Mutating a helical minibinder against O-acetyl-ADP-ribose deacetylase

The starting design is a 64-residue minibinder that lays two helices across the surface loops of its target, O-acetyl-ADP-ribose deacetylase.

Target sequence: MKHIEILMGDITRVKADAIVNAANPVMLGGGGVDGAIHRAAGPELLAECRKVKAVNGVRCPFGQARITPAGQLQAKYVIHAVGPVYHREDNPQALLHSAYEQACELALENHCHSIAFPAISCGAYGFPHQEAAEIALAVCAQEKFSQLTIRFYLFEPPLLRIFQQALTTLFT

Starting design: DIEEEIEILIQILKMIISLYEKMEEELKKENFNPEQLKALIEELMQNRKIFREEVEDFIEEMAQ

Here is the predicted structure of the unmutated complex.
Amino acid sequence: MKHIEILMGDITRVKADAIVNAANPVMLGGGGVDGAIHRAAGPELLAECRKVKAVNGVRCPFGQARITPAGQLQAKYVIHAVGPVYHREDNPQALLHSAYEQACELALENHCHSIAFPAISCGAYGFPHQEAAEIALAVCAQEKFSQLTIRFYLFEPPLLRIFQQALTTLFT
Amino acid sequence: DIEEEIEILIQILKMIISLYEKMEEELKKENFNPEQLKALIEELMQNRKIFREEVEDFIEEMAQ
Repeated sequence: MKHIEILMGDITRVKADAIVNAANPVMLGGGGVDGAIHRAAGPELLAECRKVKAVNGVRCPFGQARITPAGQLQAKYVIHAVGPVYHREDNPQALLHSAYEQACELALENHCHSIAFPAISCGAYGFPHQEAAEIALAVCAQEKFSQLTIRFYLFEPPLLRIFQQALTTLFT
Repeated sequence: DIEEEIEILIQILKMIISLYEKMEEELKKENFNPEQLKALIEELMQNRKIFREEVEDFIEEMAQ
């Protein structure tokens, strides 16, 4: 599908209406892409995250997303999407599906025309990469999101190839 | 508010515990993936740093 691209690159350096962060439920930063996004966005991003209401210590449950201004990133928004920790959740496929879907929905609701994604839950959270790619692309390929320009920015060549293959398979 | 801050600390702690459990699972594999361990170590270190900073802020608030 031509509205979905799989690219090698550093998501913190791209220009997009929304950049998706692979966040955790407290939204106060973390490792991997979360840490990189916070470092590149500057302290204003954390300040905006602290404004998101916490209920029982949770700002964004697994499978959900929240939107903030993007600090110093070249974007209007950061969309904080929280994917599951694999083997710690009962239905990790449904949670990963929901995280991607809510991120795309928030982008549309906030009048975004483009959205940049990392591979949610594929780092420390340990989601199997083939299955994660299939879920991500199945969500993004839905007709309701066809007006969004969707780009995945991946660093690791093996993960990039898995996402590229999954995209090819989905449309053949 | 003190109760809200305690709940935030508990949630960070739950994430740290979950990351240690993931490390145990990885180490038990016959052919564990070194890159997975590196990702887990980085995530754990960042979450522990955040936890320490939040605890320090909490203690400072309580001392006022």

Helix 1 runs from the target loop around N56, past V26, to V85 and R88. Helix 2 returns by way of target A124 and the glycine-rich loop from G29 to G32, ending near target L28 and R50. All structures and binding effects described here are computed, not measured. Each variant is made from the best design so far, the incumbent, and compared with it.

The first variant changes I to L at position 12 and E to S at position 43. Binder I12 rests on target V26, while E43 lies against target G31 and A124 and hydrogen-bonds to the G31 backbone. The pair is predicted to impair binding severely. L12 still meets V26, but S43 only grazes G31, and binder K22 loses a backbone hydrogen bond to target Y86. Serine is probably too short to replace the glutamate, though the leucine may share the blame.

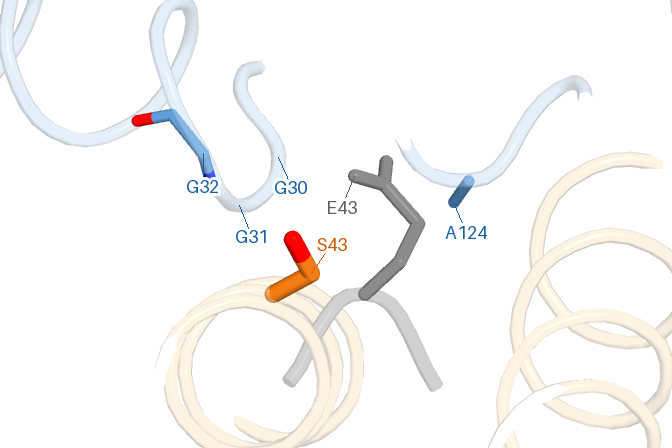
E to S at position 43, with the old side chain gray, the new one orange, and target G30, G31, G32 and A124 blue. Dashes in these pictures mark polar contacts in a single prediction; only those that persist from model to model count as bonds in the text.

Next come L to Y at position 19 and I to A at position 50. Binder L19 just brushes target A124, and I50 covers target L28 and G29. This variant is a far poorer predicted binder, with no reliable placement on the target. Alanine may leave L28 uncovered, or the tyrosine may fit badly, but there are no trustworthy contacts to decide between these ideas.

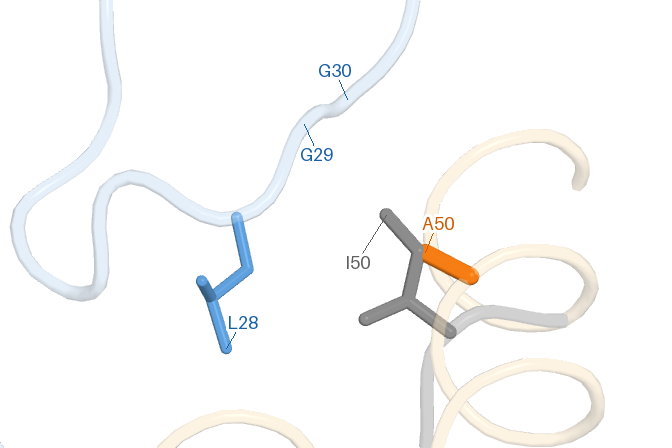
I to A at position 50, beside target L28, G29 and G30.

K to D at position 22 is paired with E to D at position 42. Binder K22 leans on target V85 and hydrogen-bonds to the Y86 backbone, while E42 touches target G31. The mutations are predicted to be highly damaging, and the complex has no well-defined arrangement. One plausible cause is that aspartate lacks the long hydrocarbon stem that lysine can lay against a valine.

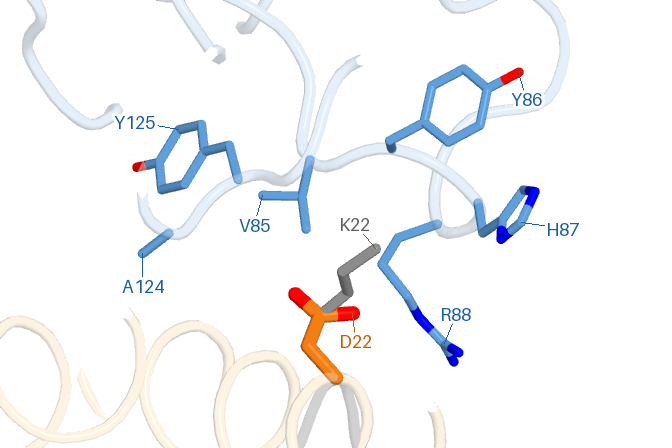
K to D at position 22, overlaid on the incumbent's pose near target V85, Y86 and R88.

On helix 1, a variant changes E to H at position 7 and Q to V at position 11. Binder E7 contacts target N56, and Q11 hydrogen-bonds to that residue's backbone while touching target V26, G57 and V58. The pair is predicted to be tolerated, without a gain, so it is not kept. H7 stays on N56 and V11 on V26 and G57. The hydrogen bond disappears, but binder E4 now bonds to the backbone of target N56 and G57, which may compensate.

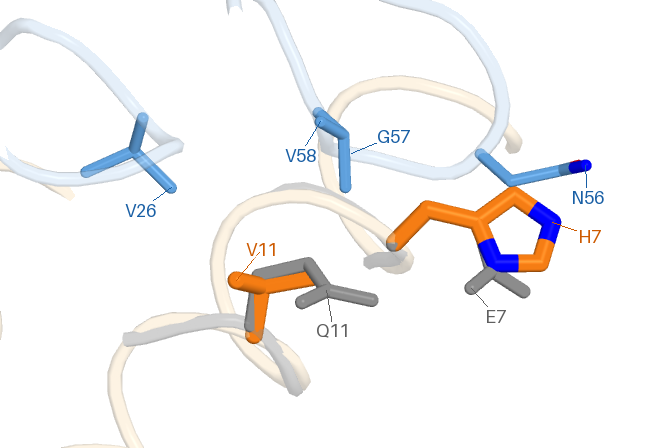
Q to V at position 11 and E to H at position 7, with target V26, N56, G57 and V58.

Another variant makes E to P at position 4 and A to S at position 39. Both original residues skim the target, E4 at A54 and A39 at G123 and A124. It underperforms badly in silico and finds no dependable binding position. Such light contacts do not explain the loss, although proline, which lacks a backbone NH, could disturb the start of helix 1.

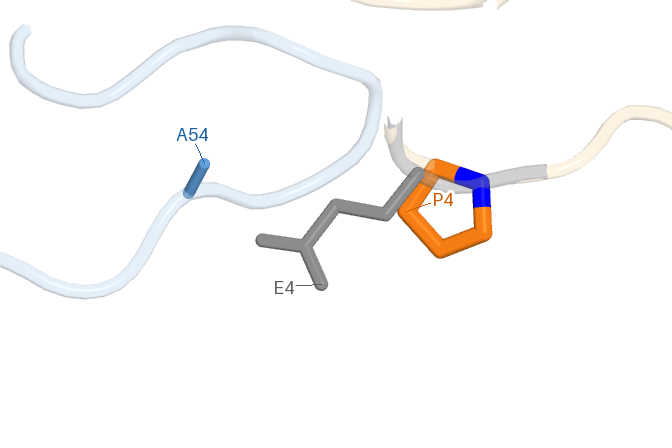
E to P at position 4, overlaid on the incumbent's pose beside target A54.

On helix 2, L to K at position 40 accompanies Q to M at position 46. Binder L40 sits on target A124, and Q46 lies along target G30 and G31. Predicted binding is greatly impaired, and the binder's placement becomes uncertain. Lysine may bring a charge into a nonpolar contact, while methionine removes a polar group next to exposed backbone. Either could be responsible.

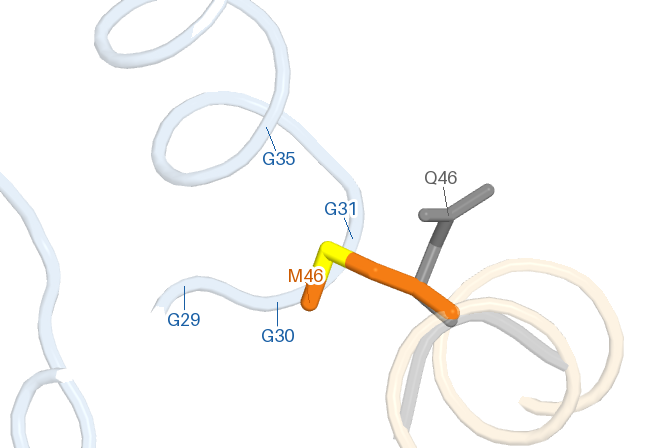
Q to M at position 46, overlaid on the incumbent's pose by target G29, G30 and G31.

The next mutations are E to L at position 21 and E to A at position 25. These glutamates lie a helical turn apart, and each forms a salt bridge with target R88. The result is a much poorer predicted binder, for which no convincing complex emerges. Taking away the arginine's acidic partners probably loosens this end of the interface.

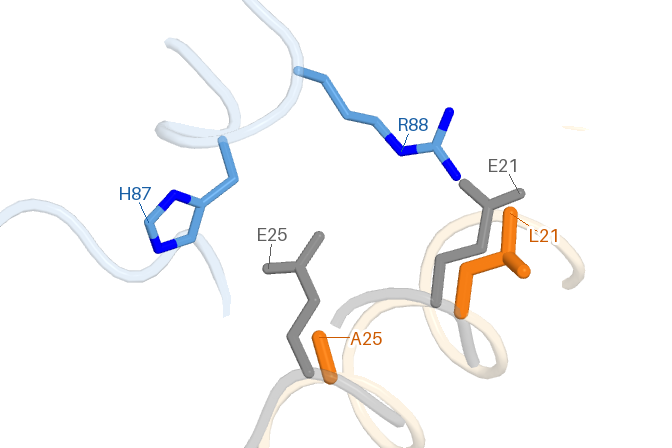
E to L at position 21 and E to A at position 25, near target H87 and R88.

E to Q at position 21 is then combined with Q to N at position 36. Binder E21 pairs with target R88, and Q36 hydrogen-bonds to the backbone of target G123 and A124. The combination is predicted to be severely damaging, leaving the binding mode unresolved. Both mutations look conservative, yet one removes a charge and the other shortens a side chain, and either might break a polar contact.

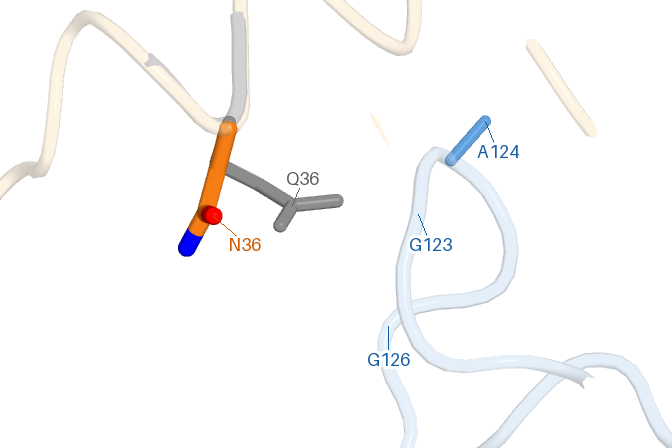
Q to N at position 36, overlaid on the incumbent's pose with target G123, A124 and G126.

Q to L at position 36 comes with E to D at position 42. Binder Q36 bonds to the backbone of target G123 and A124, and E42 rests on target G31. Predicted binding is essentially unchanged, and the starting design remains the incumbent. L36 settles against A124, and D42 hydrogen-bonds to the backbone of target G32. Since Q36 is replaceable and D42 is accepted here, suspicion for the earlier losses shifts toward Q21 and D22.

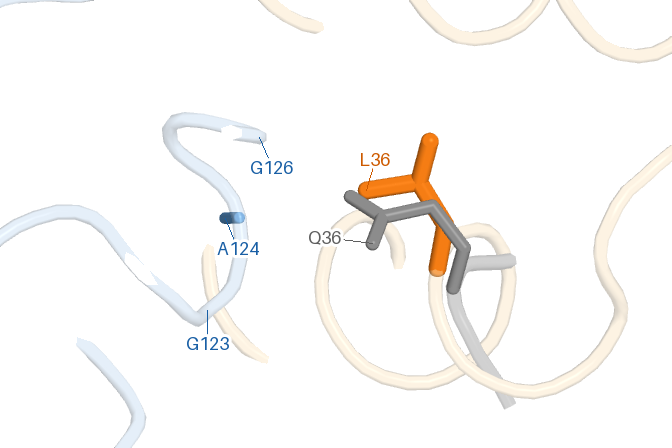
Q to L at position 36, with target G123, A124 and G126.

The following variant changes E to N at position 7 and L to F at position 19. Binder E7 lies against target N56, while L19 scarcely reaches target A124. This pair is predicted to improve binding, and both mutations are carried forward. N7 keeps the N56 contact, F19 meets target Y125, and binder E4 gains hydrogen bonds to the backbone of target N56 and G57. Aromatic packing is an attractive explanation, since the same E4 bonds appeared earlier without a net gain, but neither mutation is tested alone.

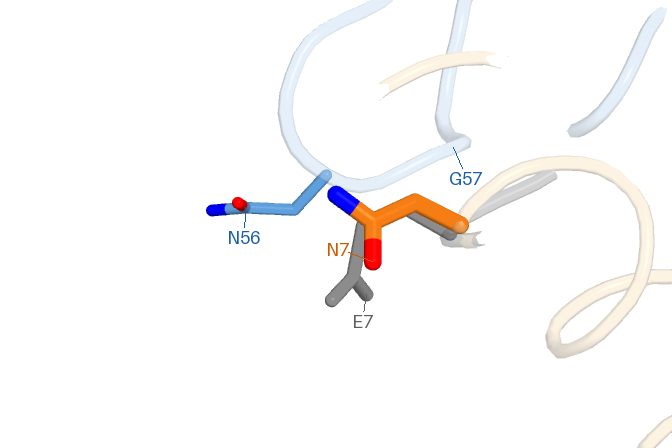
E to N at position 7, next to target N56 and G57.

The new incumbent receives E to D at both positions 43 and 54. Binder E43 bonds to the target G31 backbone and touches A124, while E54 lies on target L28 and forms a salt bridge with R50. The variant heavily underperforms in silico and cannot be placed with any certainty. Both charges are preserved, so reach seems to matter at one or both sites, although aspartate's weaker preference for helices could also contribute.

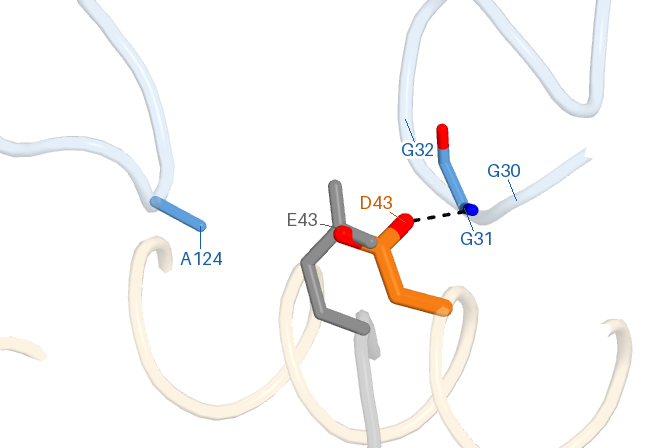
E to D at position 43, with target G30, G31, G32 and A124.

Next, E to Q at position 25 is joined by Q to E at position 46. Binder E25 pairs with target R88, and Q46 runs along target G30 and G31. The exchange is predicted to be neutral and is not adopted. Q25 makes no lasting contact, whereas E46 stays on the glycines and adds a salt bridge with target R39. The new charge pair may offset the lost one, or the E25 bridge may simply matter little.

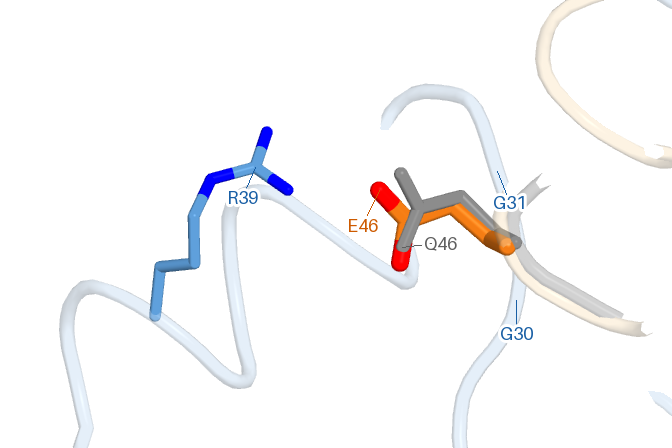
Q to E at position 46, with target G30, G31 and R39.

K to L at position 22 is now tried with E to D at position 42. In the incumbent, K22 touches target V85, and E42 touches target G31 and bonds to the G32 backbone. The variant is a better predicted binder and becomes the incumbent. L22 nestles against target V85 and R88, while D42 keeps the G32 bond. Leucine plausibly suits this patch by offering nonpolar surface and removing a positive charge beside the arginine, though the gain belongs to the pair.

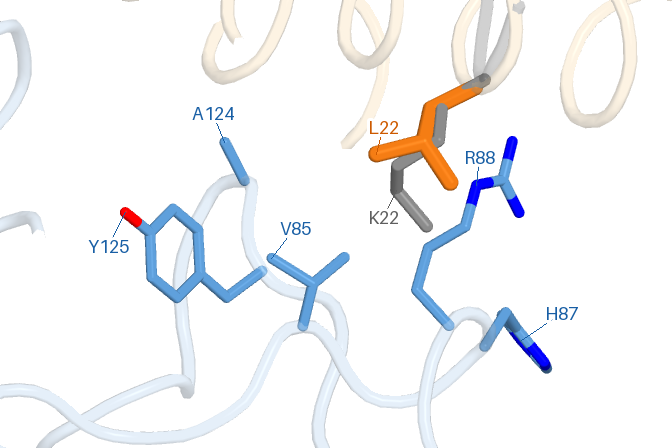
K to L at position 22, among target V85, H87, R88 and Y125.

I to N at position 8 is coupled with E to Y at position 25. Binder I8 sits against target A54 and G57, and E25 has its salt bridge to target R88. These mutations are predicted to impair binding and are dropped. N8 contacts target L28 and hydrogen-bonds to R59, and Y25 leans on target H87, but binder E4 loses its hold on target A54, V55 and N56. The new contacts apparently do not repay the lost packing and the R88 bridge.

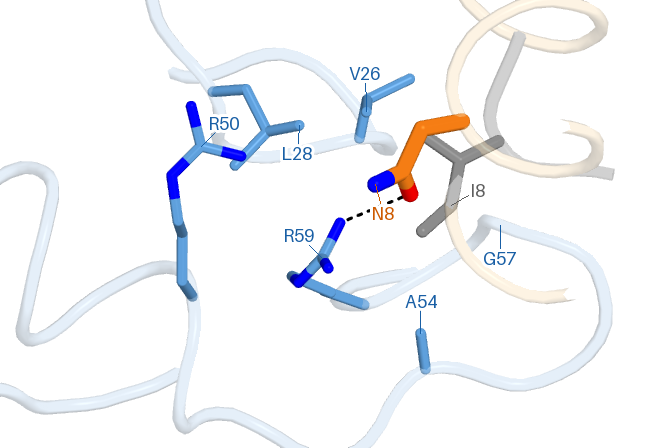
I to N at position 8, with target L28, A54, G57 and R59.

Another variant takes I to V at position 8 and D to I at position 57. Binder I8 contacts target A54 and G57, while D57 has no regular partner on the target. It performs on a par with the incumbent in silico and is set aside. V8 retains only G57, and I57 makes glancing contact with target R50. A smaller nonpolar residue seems adequate at position 8.

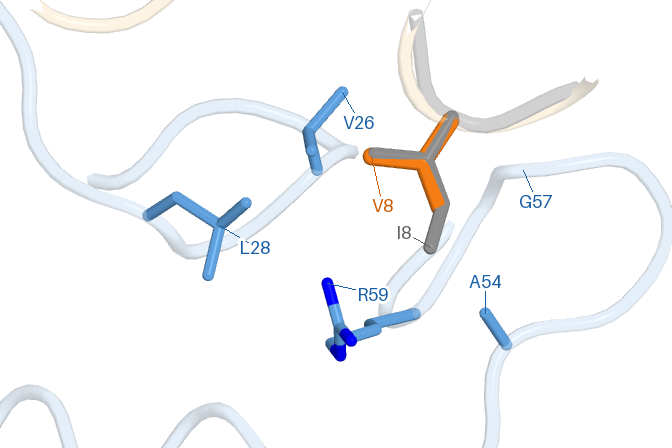
I to V at position 8, near target A54 and G57.

I to V at position 8 also appears with E to R at position 56. Binder I8 again starts on target A54 and G57, and E56 makes no consistent target contact. The pair is predicted to be tolerated, and the incumbent stays. V8 rests on G57 and R56 remains unengaged, so the charge reversal probably matters little because it lies outside the interface.

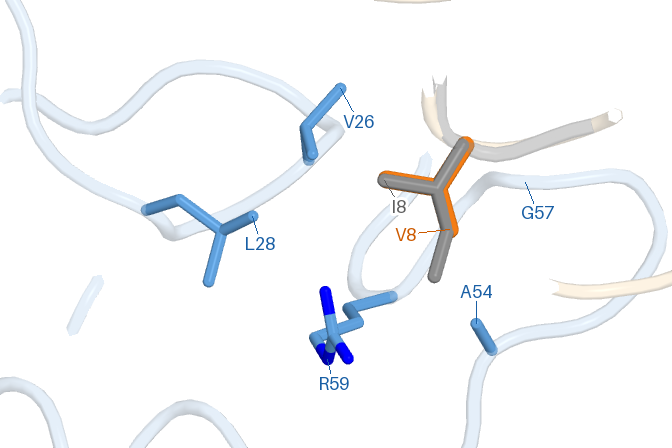
I to V at position 8, with target V26, L28, A54, G57 and R59.

Q to Y at position 36 is tested with I to V at position 50. In the incumbent, Q36 bonds to the target A124 backbone, and I50 covers target L28 and G29. Predicted binding stays about level, so neither mutation is retained. Y36 lies against target A124 and G126, and V50 keeps L28. Packing may again stand in for hydrogen bonding at position 36, while valine appears large enough at position 50.

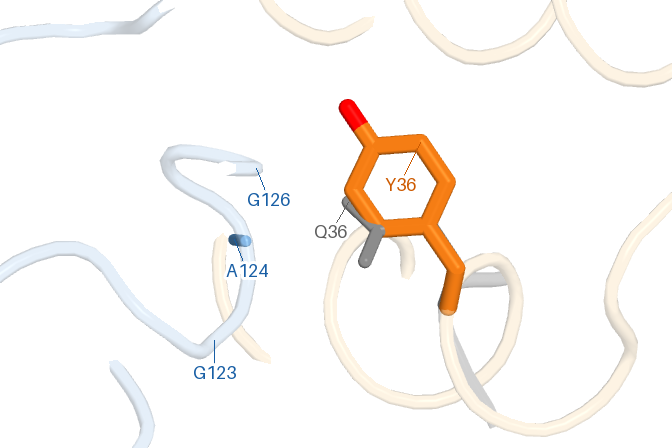
Q to Y at position 36, with target G123, A124 and G126.

The best design overall carries E to N at position 7, L to F at position 19, K to L at position 22 and E to D at position 42. It outperforms the starting design in silico, and its interface is modelled with confidence.

Final design: DIEEEINILIQILKMIISFYELMEEELKKENFNPEQLKALIDELMQNRKIFREEVEDFIEEMAQ

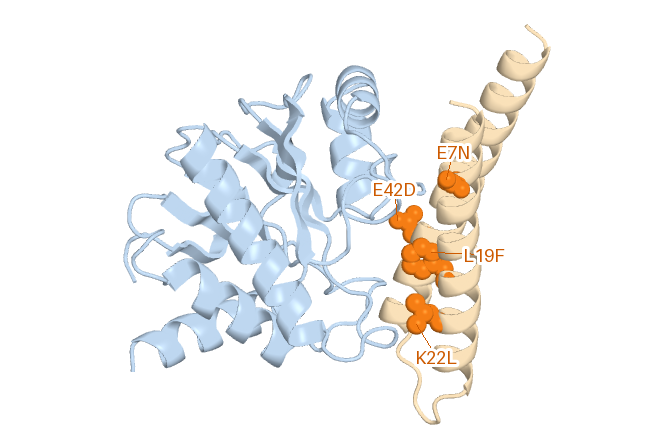
The final complex, with the target pale blue, the binder pale orange and the side chains that differ from the start as orange spheres.

On helix 1, the predictions favor phenylalanine at position 19 against target Y125 and leucine at 22 against target V85 and R88, with glutamate at 21 to pair with that arginine. They also favor polar residues at 4, 7 and 11 along the target N56 loop, and isoleucine or valine at 8. On helix 2, they favor an acid at 42 and a full-length glutamate at 43 for the backbone of the target's glycine-rich loop, nonpolar residues at 40 and 50 for target A124 and L28, and glutamate at 54 for target R50. Binder positions 36, 56 and 57 appear more permissive.

The predictions argue against shortening the glutamates at binder positions 43 and 54, neutralizing 21, or placing proline at 4, aspartate at 22, lysine at 40 or alanine at 50. Because every mutation comes with a partner, each of these preferences remains an inference. Together they point to a binder that covers the target's nonpolar patches and has polar side chains able to reach its loop backbones and arginines.